Antibody Fv design against a bacterial 2-hydroxyacid dehydrogenase domain protein

The binder covers a surface made mostly of loops, bordered by short helical stretches and the edge of a strand. Threonines and serines fill much of it, with charged side chains and a few hydrophobic ones among them. The target is a bacterial D-isomer specific 2-hydroxyacid dehydrogenase catalytic domain-containing protein, and the sequence used may be just one domain of it. All structures and outcomes described here are model predictions, and none is an experimental measurement.

Target sequence: MELYFADAIGPDYVEVLESQGHRCVVATTGTKKDLSQHLATAEVLIVRSTSVTREMIEAAPQLGLIVRAGAGTDTIDVDAASEYGIYVATCQAKTLWLLPS

Starting Fv: VH: EVQLQESGPSLVKPSQTLSLTCSVTGDSITSDIWSWIRKFPGNKLEYMGYINYSGSTYYHPSLKSRISITRDTSKNQYYLQLNSVTTEDTATYYCARQDFDYWGQGTSVTVSS VL: DIVLTQSPATLSVTPGDSVSLSCRASQSLDNYLHWYQQKSHESPRLLIKYAKLRASGIPSRFSGSGSGTDFTLSINSVETEDFGMYFCQQSYDLPLTFGGGTKLEIK

Predicted starting complex, target first:
Amino acid sequence: MELYFADAIGPDYVEVLESQGHRCVVATTGTKKDLSQHLATAEVLIVRSTSVTREMIEAAPQLGLIVRAGAGTDTIDVDAASEYGIYVATCQAKTLWLLPS
Amino acid sequence: EVQLQESGPSLVKPSQTLSLTCSVTGDSITSDIWSWIRKFPGNKLEYMGYINYSGSTYYHPSLKSRISITRDTSKNQYYLQLNSVTTEDTATYYCARQDFDYWGQGTSVTVSS
Amino acid sequence: DIVLTQSPATLSVTPGDSVSLSCRASQSLDNYLHWYQQKSHESPRLLIKYAKLRASGIPSRFSGSGSGTDFTLSINSVETEDFGMYFCQQSYDLPLTFGGGTKLEIK
């Protein structure tokens, strides 16, 4: 799967997911330009503190899953995610390597 | 909760190097992007640059020849060096996390003979 | 660099008044514009992200609007603790830039 980390979660989790055959891209700045290049092909969006807006969801035609490394979904436009058929999940960072392949 | 604290000298002479430390608690500096921002007299804010989770850096083009941002992951600290300072570098210096949701308290630095 | 122009430079009001602060960008930011409050001798405090989203713990009297190049921070019924500096900041492109600020002061 192609995973885009809008926030850095930790290099250990990226290394594990890549060893499972996933392609991980980690944001360097979180700017619109950085984000636009990566959202277009992302199948999974992983966030911790970054808000997920309707505009981001509209820019991600391949996106099927948004995962927040934290409690709750208050930073995610869940109405927009529902409109585009995108699942929204939360987890503690320690469980990120359990994502389906 | 994340906390940031700046430390370093409050007075630096012209032509010297300004060195500041940001001590971070409540988060690992390898898990995010960490920035330096300064506020000049007259309330102008300037983004100086960052160091990211992999240790890669970005520097504001106007500072590129004089600035260095480094880190020590074992101390959970990151650092600012600004070489060849002038009185125009007099400012309050802040460290902050990427989203600017957490800031240090700021440290006032005066450049004067 | 993307230039952010805030107006007015100073806004003098009585508690209970409602106010609007302007931020204009030198190019479209879409919604990559954020608002901060800074009181004397304090660090900046994030108020609004992505033009319209209140940050955690921010009172509902603060609201943001706009997109593209023209953005507004509104404070409905100003309280005494609201006096201070207000800055906009863009995250569309590097270097990240701030507006020159608006000082909200008691009349």

Binder residues carry H: for the heavy chain or L: for the light chain, and target residues have no prefix. Numbering is sequential along each chain and follows no antibody scheme. Each step is compared with the reference, the best design up to that point, which is initially the starting Fv.

Step 1 is H:Asp99→Asn in CDR-H3, and predicted binding is improved. The aspartate hydrogen bonds to Ser49 but sits close to the like charge of Asp7. Asparagine keeps the hydrogen bond with a neutral side chain of similar shape, so relief of repulsion is the likely benefit. L:Tyr50 also gains packing against Met56. This design becomes the reference.

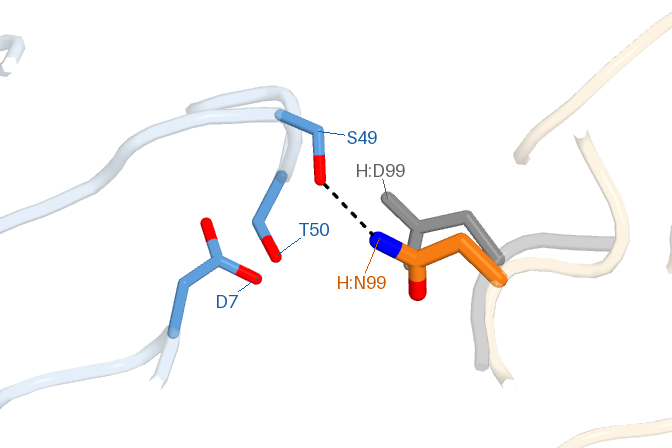
H:Asp99→Asn beside Asp7, Ser49 and Thr50, with the old side chain in gray, the new one in orange and target residues in blue. The close-ups each come from a single predicted structure, whose polar contacts are dashed; the discussion ignores those that don't recur across predictions.

In step 2, L:Tyr32→Phe leaves predicted binding unchanged. This CDR-L1 ring lies against Lys32 and Leu35, and phenylalanine keeps both contacts while adding Met56. The hydroxyl appears dispensable, but removing it brings no advantage, and tyrosine stays.

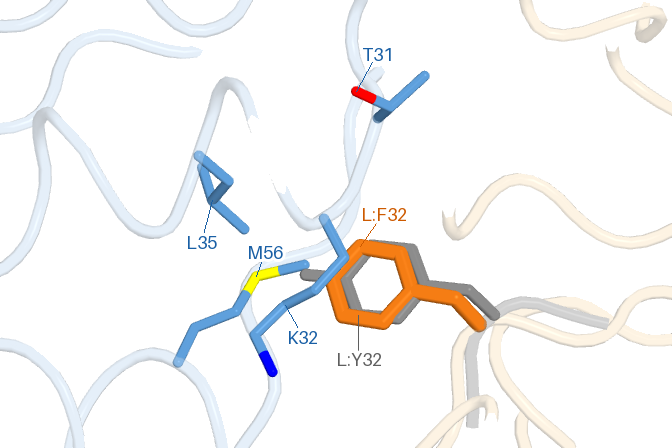
L:Tyr32→Phe with Thr31, Lys32, Leu35 and Met56.

Step 3, H:Ser31→Gln in CDR-H1, makes no difference to predicted affinity. Serine only grazes Ala8, Ile9 and Arg48, whereas the glutamine variant forms a hydrogen bond from its backbone to Arg48. That bond makes no direct use of the longer side chain, and the edit is set aside.

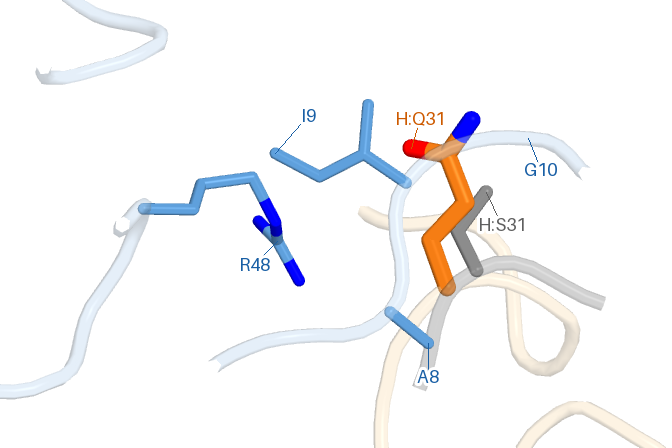
H:Ser31→Gln near Ala8, Ile9, Gly10 and Arg48.

With H:Ile33→Ser in step 4, predicted binding is again unchanged. Isoleucine rests on Thr29, while the smaller serine merely brushes Ala8, and H:Gln98 loses its hydrogen bond to the Thr29 backbone. Neither contact seems essential in this design. The reference keeps isoleucine.

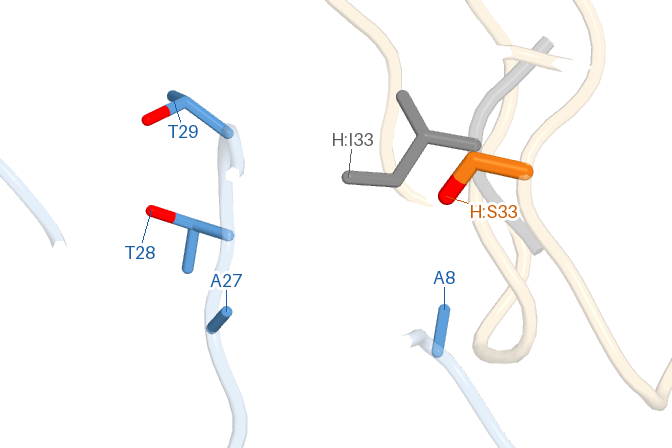
H:Ile33→Ser alongside Ala8, Ala27, Thr28 and Thr29.

Step 5 tries H:Thr30→Gly, and predicted affinity stays about level. The threonine has no consistent target contact, and glycine only skims Pro11. This CDR-H1 position appears peripheral, and the edit is not kept.

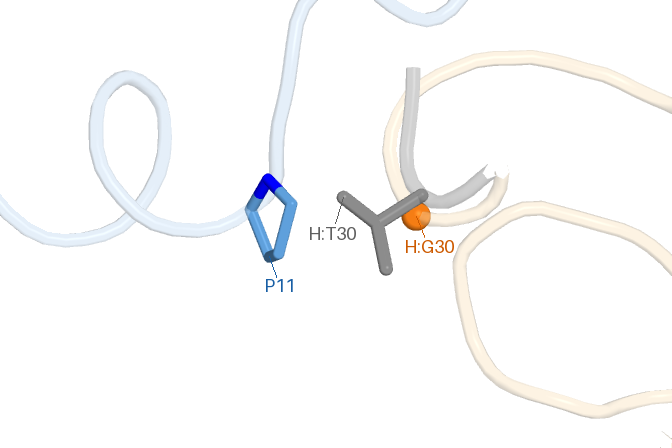
H:Thr30→Gly and the target's Pro11.

Step 6 combines H:Asn99→Leu/L:Leu94→Phe, and predicted binding is greatly reduced. In the reference, H:Asn99 hydrogen bonds to Ser49, and L:Leu94 in CDR-L3 sits against Thr29 and Thr31. The variant cannot be placed on the target with confidence, so its contacts are unknown. Leucine cannot supply the side-chain hydrogen bond, and phenylalanine may crowd the threonines, but either edit or both could be responsible. Both are discarded.

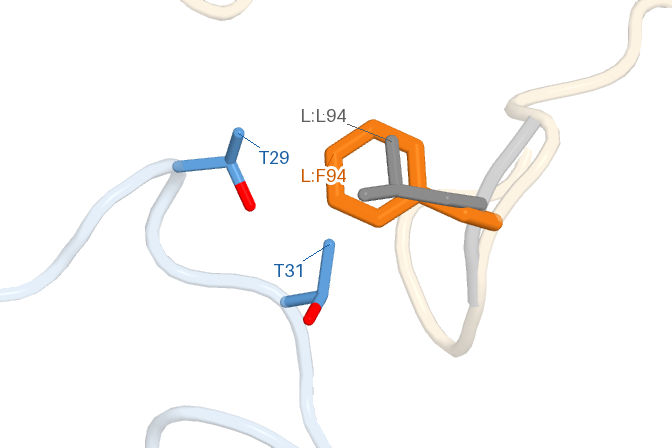
L:Leu94→Phe with Thr29 and Thr31.

Step 7 is H:Asp32→Leu in CDR-H1, and predicted affinity is much higher. The aspartate forms a salt bridge with Arg48. Leucine gives that up, packs against Asp7 and Arg48, and makes a backbone-to-backbone hydrogen bond with Ala8. Around it, H:Ser31 now packs on Ile9, H:Asn99 bonds to Thr50, and H:Gln98 loses its bond to the Thr29 backbone while gaining one to Asp7.

A plausible reading is that a carboxylate so near Asp7 costs more than its salt bridge returns, while leucine lets the heavy-chain loops settle closely against the target. The leucine design is the new reference.

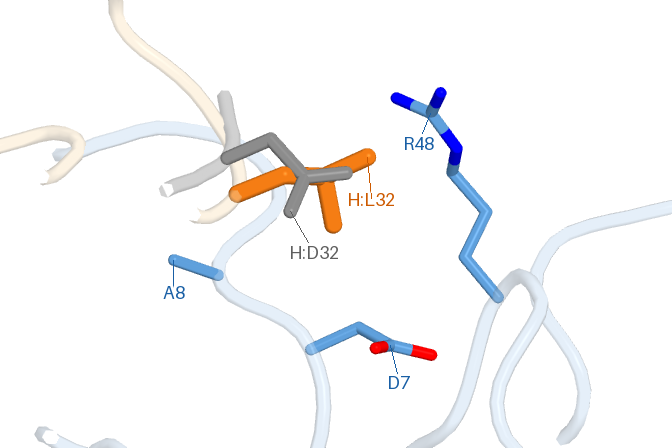
H:Asp32→Leu among Asp7, Ala8 and Arg48.

For step 8, H:Tyr53→His in CDR-H2, predicted binding is unchanged. Tyrosine packs against Ala8 and Val26 and hydrogen bonds to the Ala27 backbone. The smaller histidine ring preserves the packing without the bond, which suggests that the bond contributes little. The reference stays as it is.

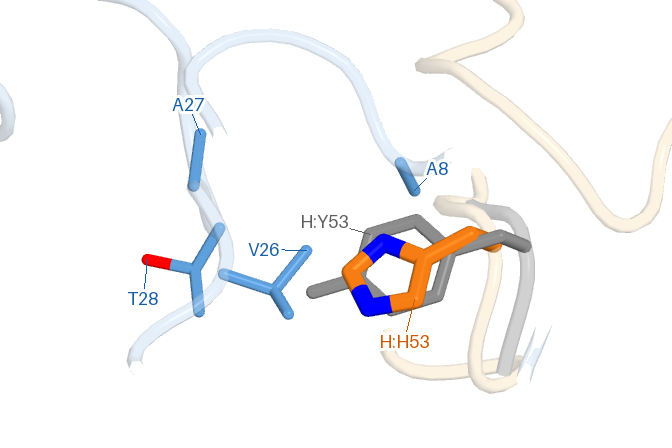
H:Tyr53→His with Ala8, Val26, Ala27 and Thr28.

H:Tyr53→Ser, step 9, also leaves predicted affinity about the same. Serine lacks the bond to Ala27 and makes only glancing contact with Ala8 and Val26, while neighboring H:Asn52 gains a hydrogen bond to the Thr28 backbone. That may compensate, or the ring may simply matter little. Tyrosine is retained.

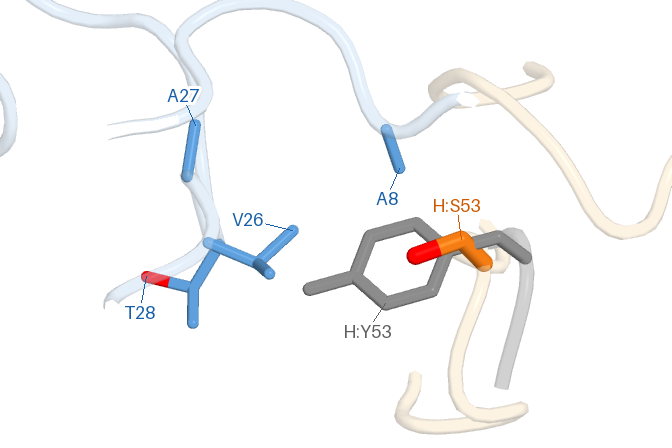
H:Tyr53→Ser with Ala8, Val26, Ala27 and Thr28.

Step 10 makes the edit L:Tyr32→Val, and predicted affinity is lower. In the current reference the tyrosine spans Lys32, Leu35 and Met56, but valine reaches only Lys32. H:Asn52 picks up its bond to the Thr28 backbone, without making up the loss. Since phenylalanine is tolerated here, the position probably needs the reach and flat face of a ring. Valine is rejected.

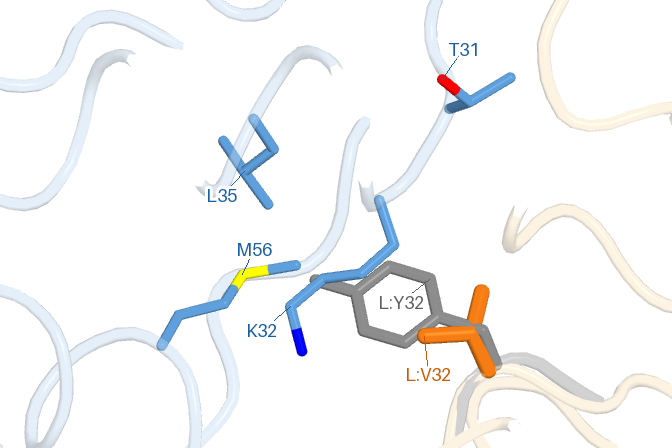
L:Tyr32→Val with Thr31, Lys32, Leu35 and Met56.

Step 11 brings together H:Ile33→Asn/H:Gln98→Glu/L:Tyr32→Arg, and predicted binding is sharply reduced. In the reference, H:Ile33 packs on Thr29, H:Gln98 bonds to Asp7 and the Ala6 backbone, and L:Tyr32 covers Lys32, Leu35 and Met56. No reliable bound arrangement emerges for the variant. On the old geometry, glutamate would face Asp7 and arginine would face Lys32, so charge repulsion is a reasonable suspicion. The effects cannot be separated, and none of the edits is kept.

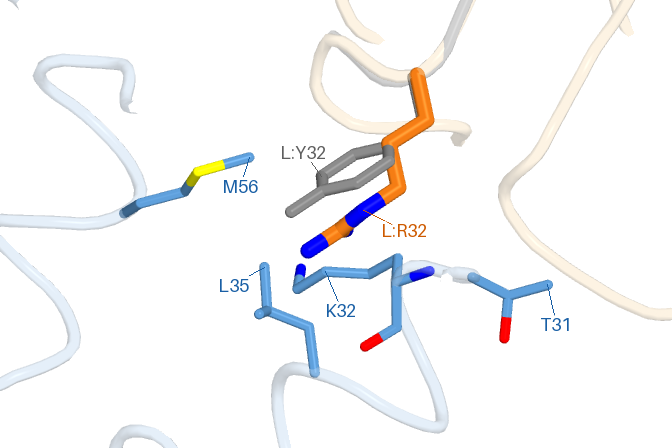
L:Tyr32→Arg with Thr31, Lys32, Leu35 and Met56, the variant being laid onto the earlier design's pose.

In step 12, H:Arg97→Lys gives a much lower predicted affinity. Both side chains place a positive charge near Arg48, so the target contacts do not explain the drop. Arginine at the base of CDR-H3 may support the loop's shape in a way lysine cannot, though that is conjecture. Arginine stays.

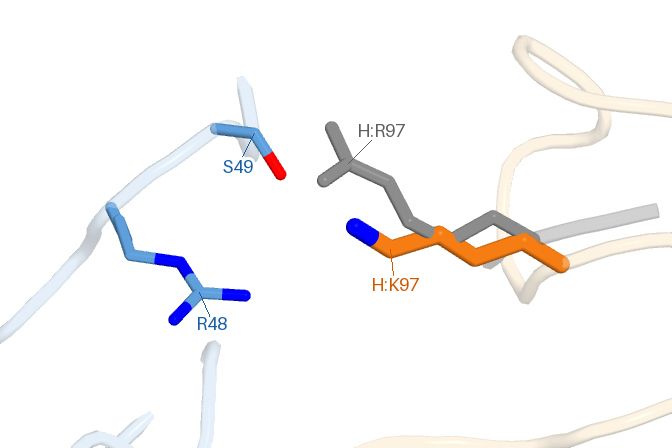
H:Arg97→Lys near Arg48 and Ser49.

Predicted binding is unchanged by step 13, L:Ser91→Asn in CDR-L3. Either residue makes a backbone-to-backbone hydrogen bond with Lys32, an interaction that needs no particular side chain. L:Tyr32 loses its packing on Leu35 at no evident cost. The edit is not carried forward.

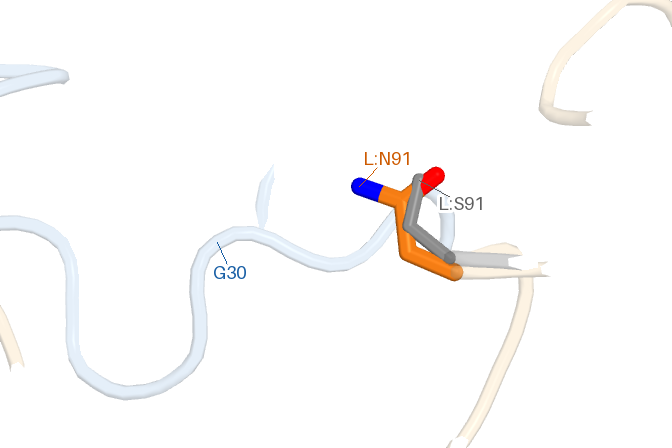
L:Ser91→Asn and the target's Gly30.

Step 14, L:Asn31→Thr in CDR-L1, has no clear effect on predicted affinity. Asparagine hydrogen bonds to Glu55, which threonine hardly reaches. The bond seems to be worth little, perhaps because water can replace it, and the reference keeps asparagine.

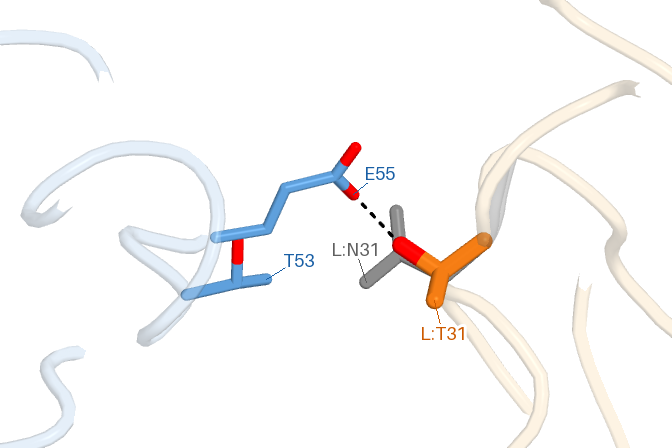
L:Asn31→Thr next to Thr53 and Glu55.

Step 15 joins H:Ser31→Thr/H:Tyr53→His/L:Asn31→His, and predicted binding is improved. H:Thr31 extends the serine's packing on Ile9 to include Ala8. H:His53 matches the tyrosine's contacts with Ala8 and Val26, this time keeping the bond to the Ala27 backbone. L:His31 replaces the hydrogen bond to Glu55 with one to Thr53 and packs against both residues. Elsewhere, H:Asn52 bonds to the Thr28 backbone and L:Lys52 forms a salt bridge with Glu55, while L:Asp30 loses its bridge to Lys32.

H:Tyr53→His is neutral alone, so the gain probably involves the added packing from one or both of the other edits, but no single edit can be credited. All three enter the reference.

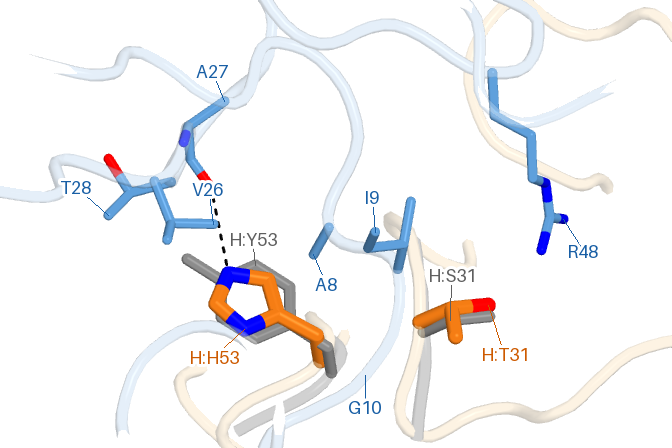
H:Tyr53→His and H:Ser31→Thr with Ala8, Ile9, Val26, Ala27 and Arg48.

With H:Asp27→Glu/L:Ser91→Asp in step 16, predicted affinity is higher. The longer glutamate in CDR-H1 preserves the salt bridge to Arg48. L:Asp91 keeps the backbone bond to Lys32 and adds packing and a salt bridge with that lysine. H:Asn99 gains hydrogen bonds to Lys32 and to the side chain and backbone of Ser49. In exchange, L:Tyr32 loses Leu35, and L:Tyr92 loses its backbone bond to Lys32.

Pairing the lysine's charge is an attractive explanation, given that neutral asparagine at L:91 brings no gain in step 13. That comparison uses an earlier reference, however, and the glutamate is never tested alone. Both edits are carried forward.

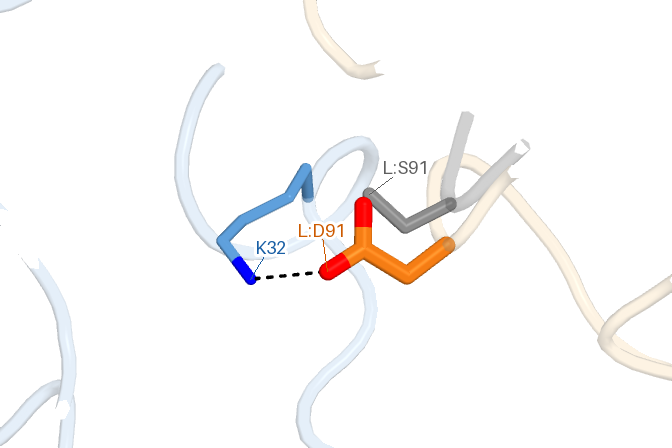
L:Ser91→Asp with the target's Lys32.

Step 17 is H:Asn52→Tyr in CDR-H2, and predicted binding is strongly reduced. Asparagine bonds to the Thr28 backbone. Tyrosine bonds to the backbones of Ala27 and Thr28 and packs on both, while H:Ile33 loses contact with Thr29. The bulky ring may disturb the surrounding fit, but the contacts do not account for so large a fall, especially as the same Thr29 packing is lost harmlessly in step 4. Asparagine stays.

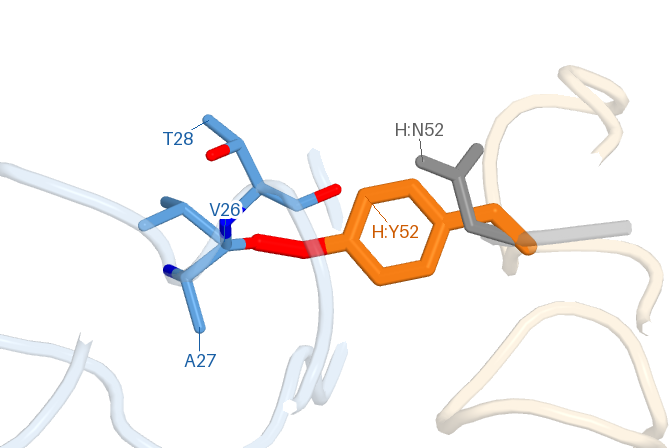
H:Asn52→Tyr beside Val26, Ala27 and Thr28.

The best design overall is the reference from step 16, which carries H:Asp27→Glu/H:Ser31→Thr/H:Asp32→Leu/H:Tyr53→His/H:Asp99→Asn/L:Asn31→His/L:Ser91→Asp. Its predicted affinity is much higher than that of the starting Fv, and its interface is modelled with confidence.

Final Fv: VH: EVQLQESGPSLVKPSQTLSLTCSVTGESITTLIWSWIRKFPGNKLEYMGYINHSGSTYYHPSLKSRISITRDTSKNQYYLQLNSVTTEDTATYYCARQNFDYWGQGTSVTVSS VL: DIVLTQSPATLSVTPGDSVSLSCRASQSLDHYLHWYQQKSHESPRLLIKYAKLRASGIPSRFSGSGSGTDFTLSINSVETEDFGMYFCQQDYDLPLTFGGGTKLEIK

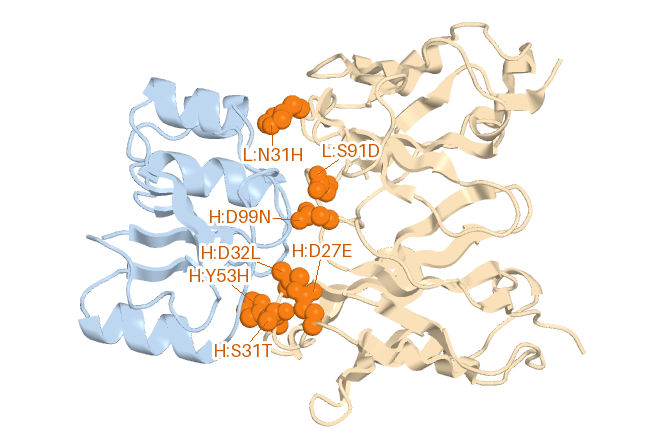
The whole final complex, with the target in pale blue, the binder in pale orange and side chains that differ from the start as orange spheres.

Around Asp7, Ala8 and Ser49, the predictions favor uncharged binder side chains: leucine at H:32 for packing, and asparagine at H:99 and glutamine at H:98 for hydrogen bonds. Replacing the aspartates at H:32 and H:99 gives the clearest single-edit gains. Acids fit instead at H:27, opposite Arg48, and at L:91 and L:93, opposite Lys32 and Lys33, although their separate contributions are not established.

Over Lys32 and Met56, the predictions favor an aromatic ring at L:32. L:Tyr50, L:His31 and L:Lys52 cover the neighboring Ser51, Thr53 and Glu55, while H:Tyr50 and L:Leu94 rest on Thr29. H:30, H:31, H:33, H:53 and L:31 each tolerate substitution and appear to leave room for tuning.

The edits to avoid, by these predictions, are valine at L:32, lysine in place of H:Arg97 and tyrosine in place of H:Asn52. The combinations H:Asn99→Leu/L:Leu94→Phe and H:Ile33→Asn/H:Gln98→Glu/L:Tyr32→Arg are also disfavored. On this surface, the models favor close packing and charges that suit all their neighbors over any individual salt bridge or added contact.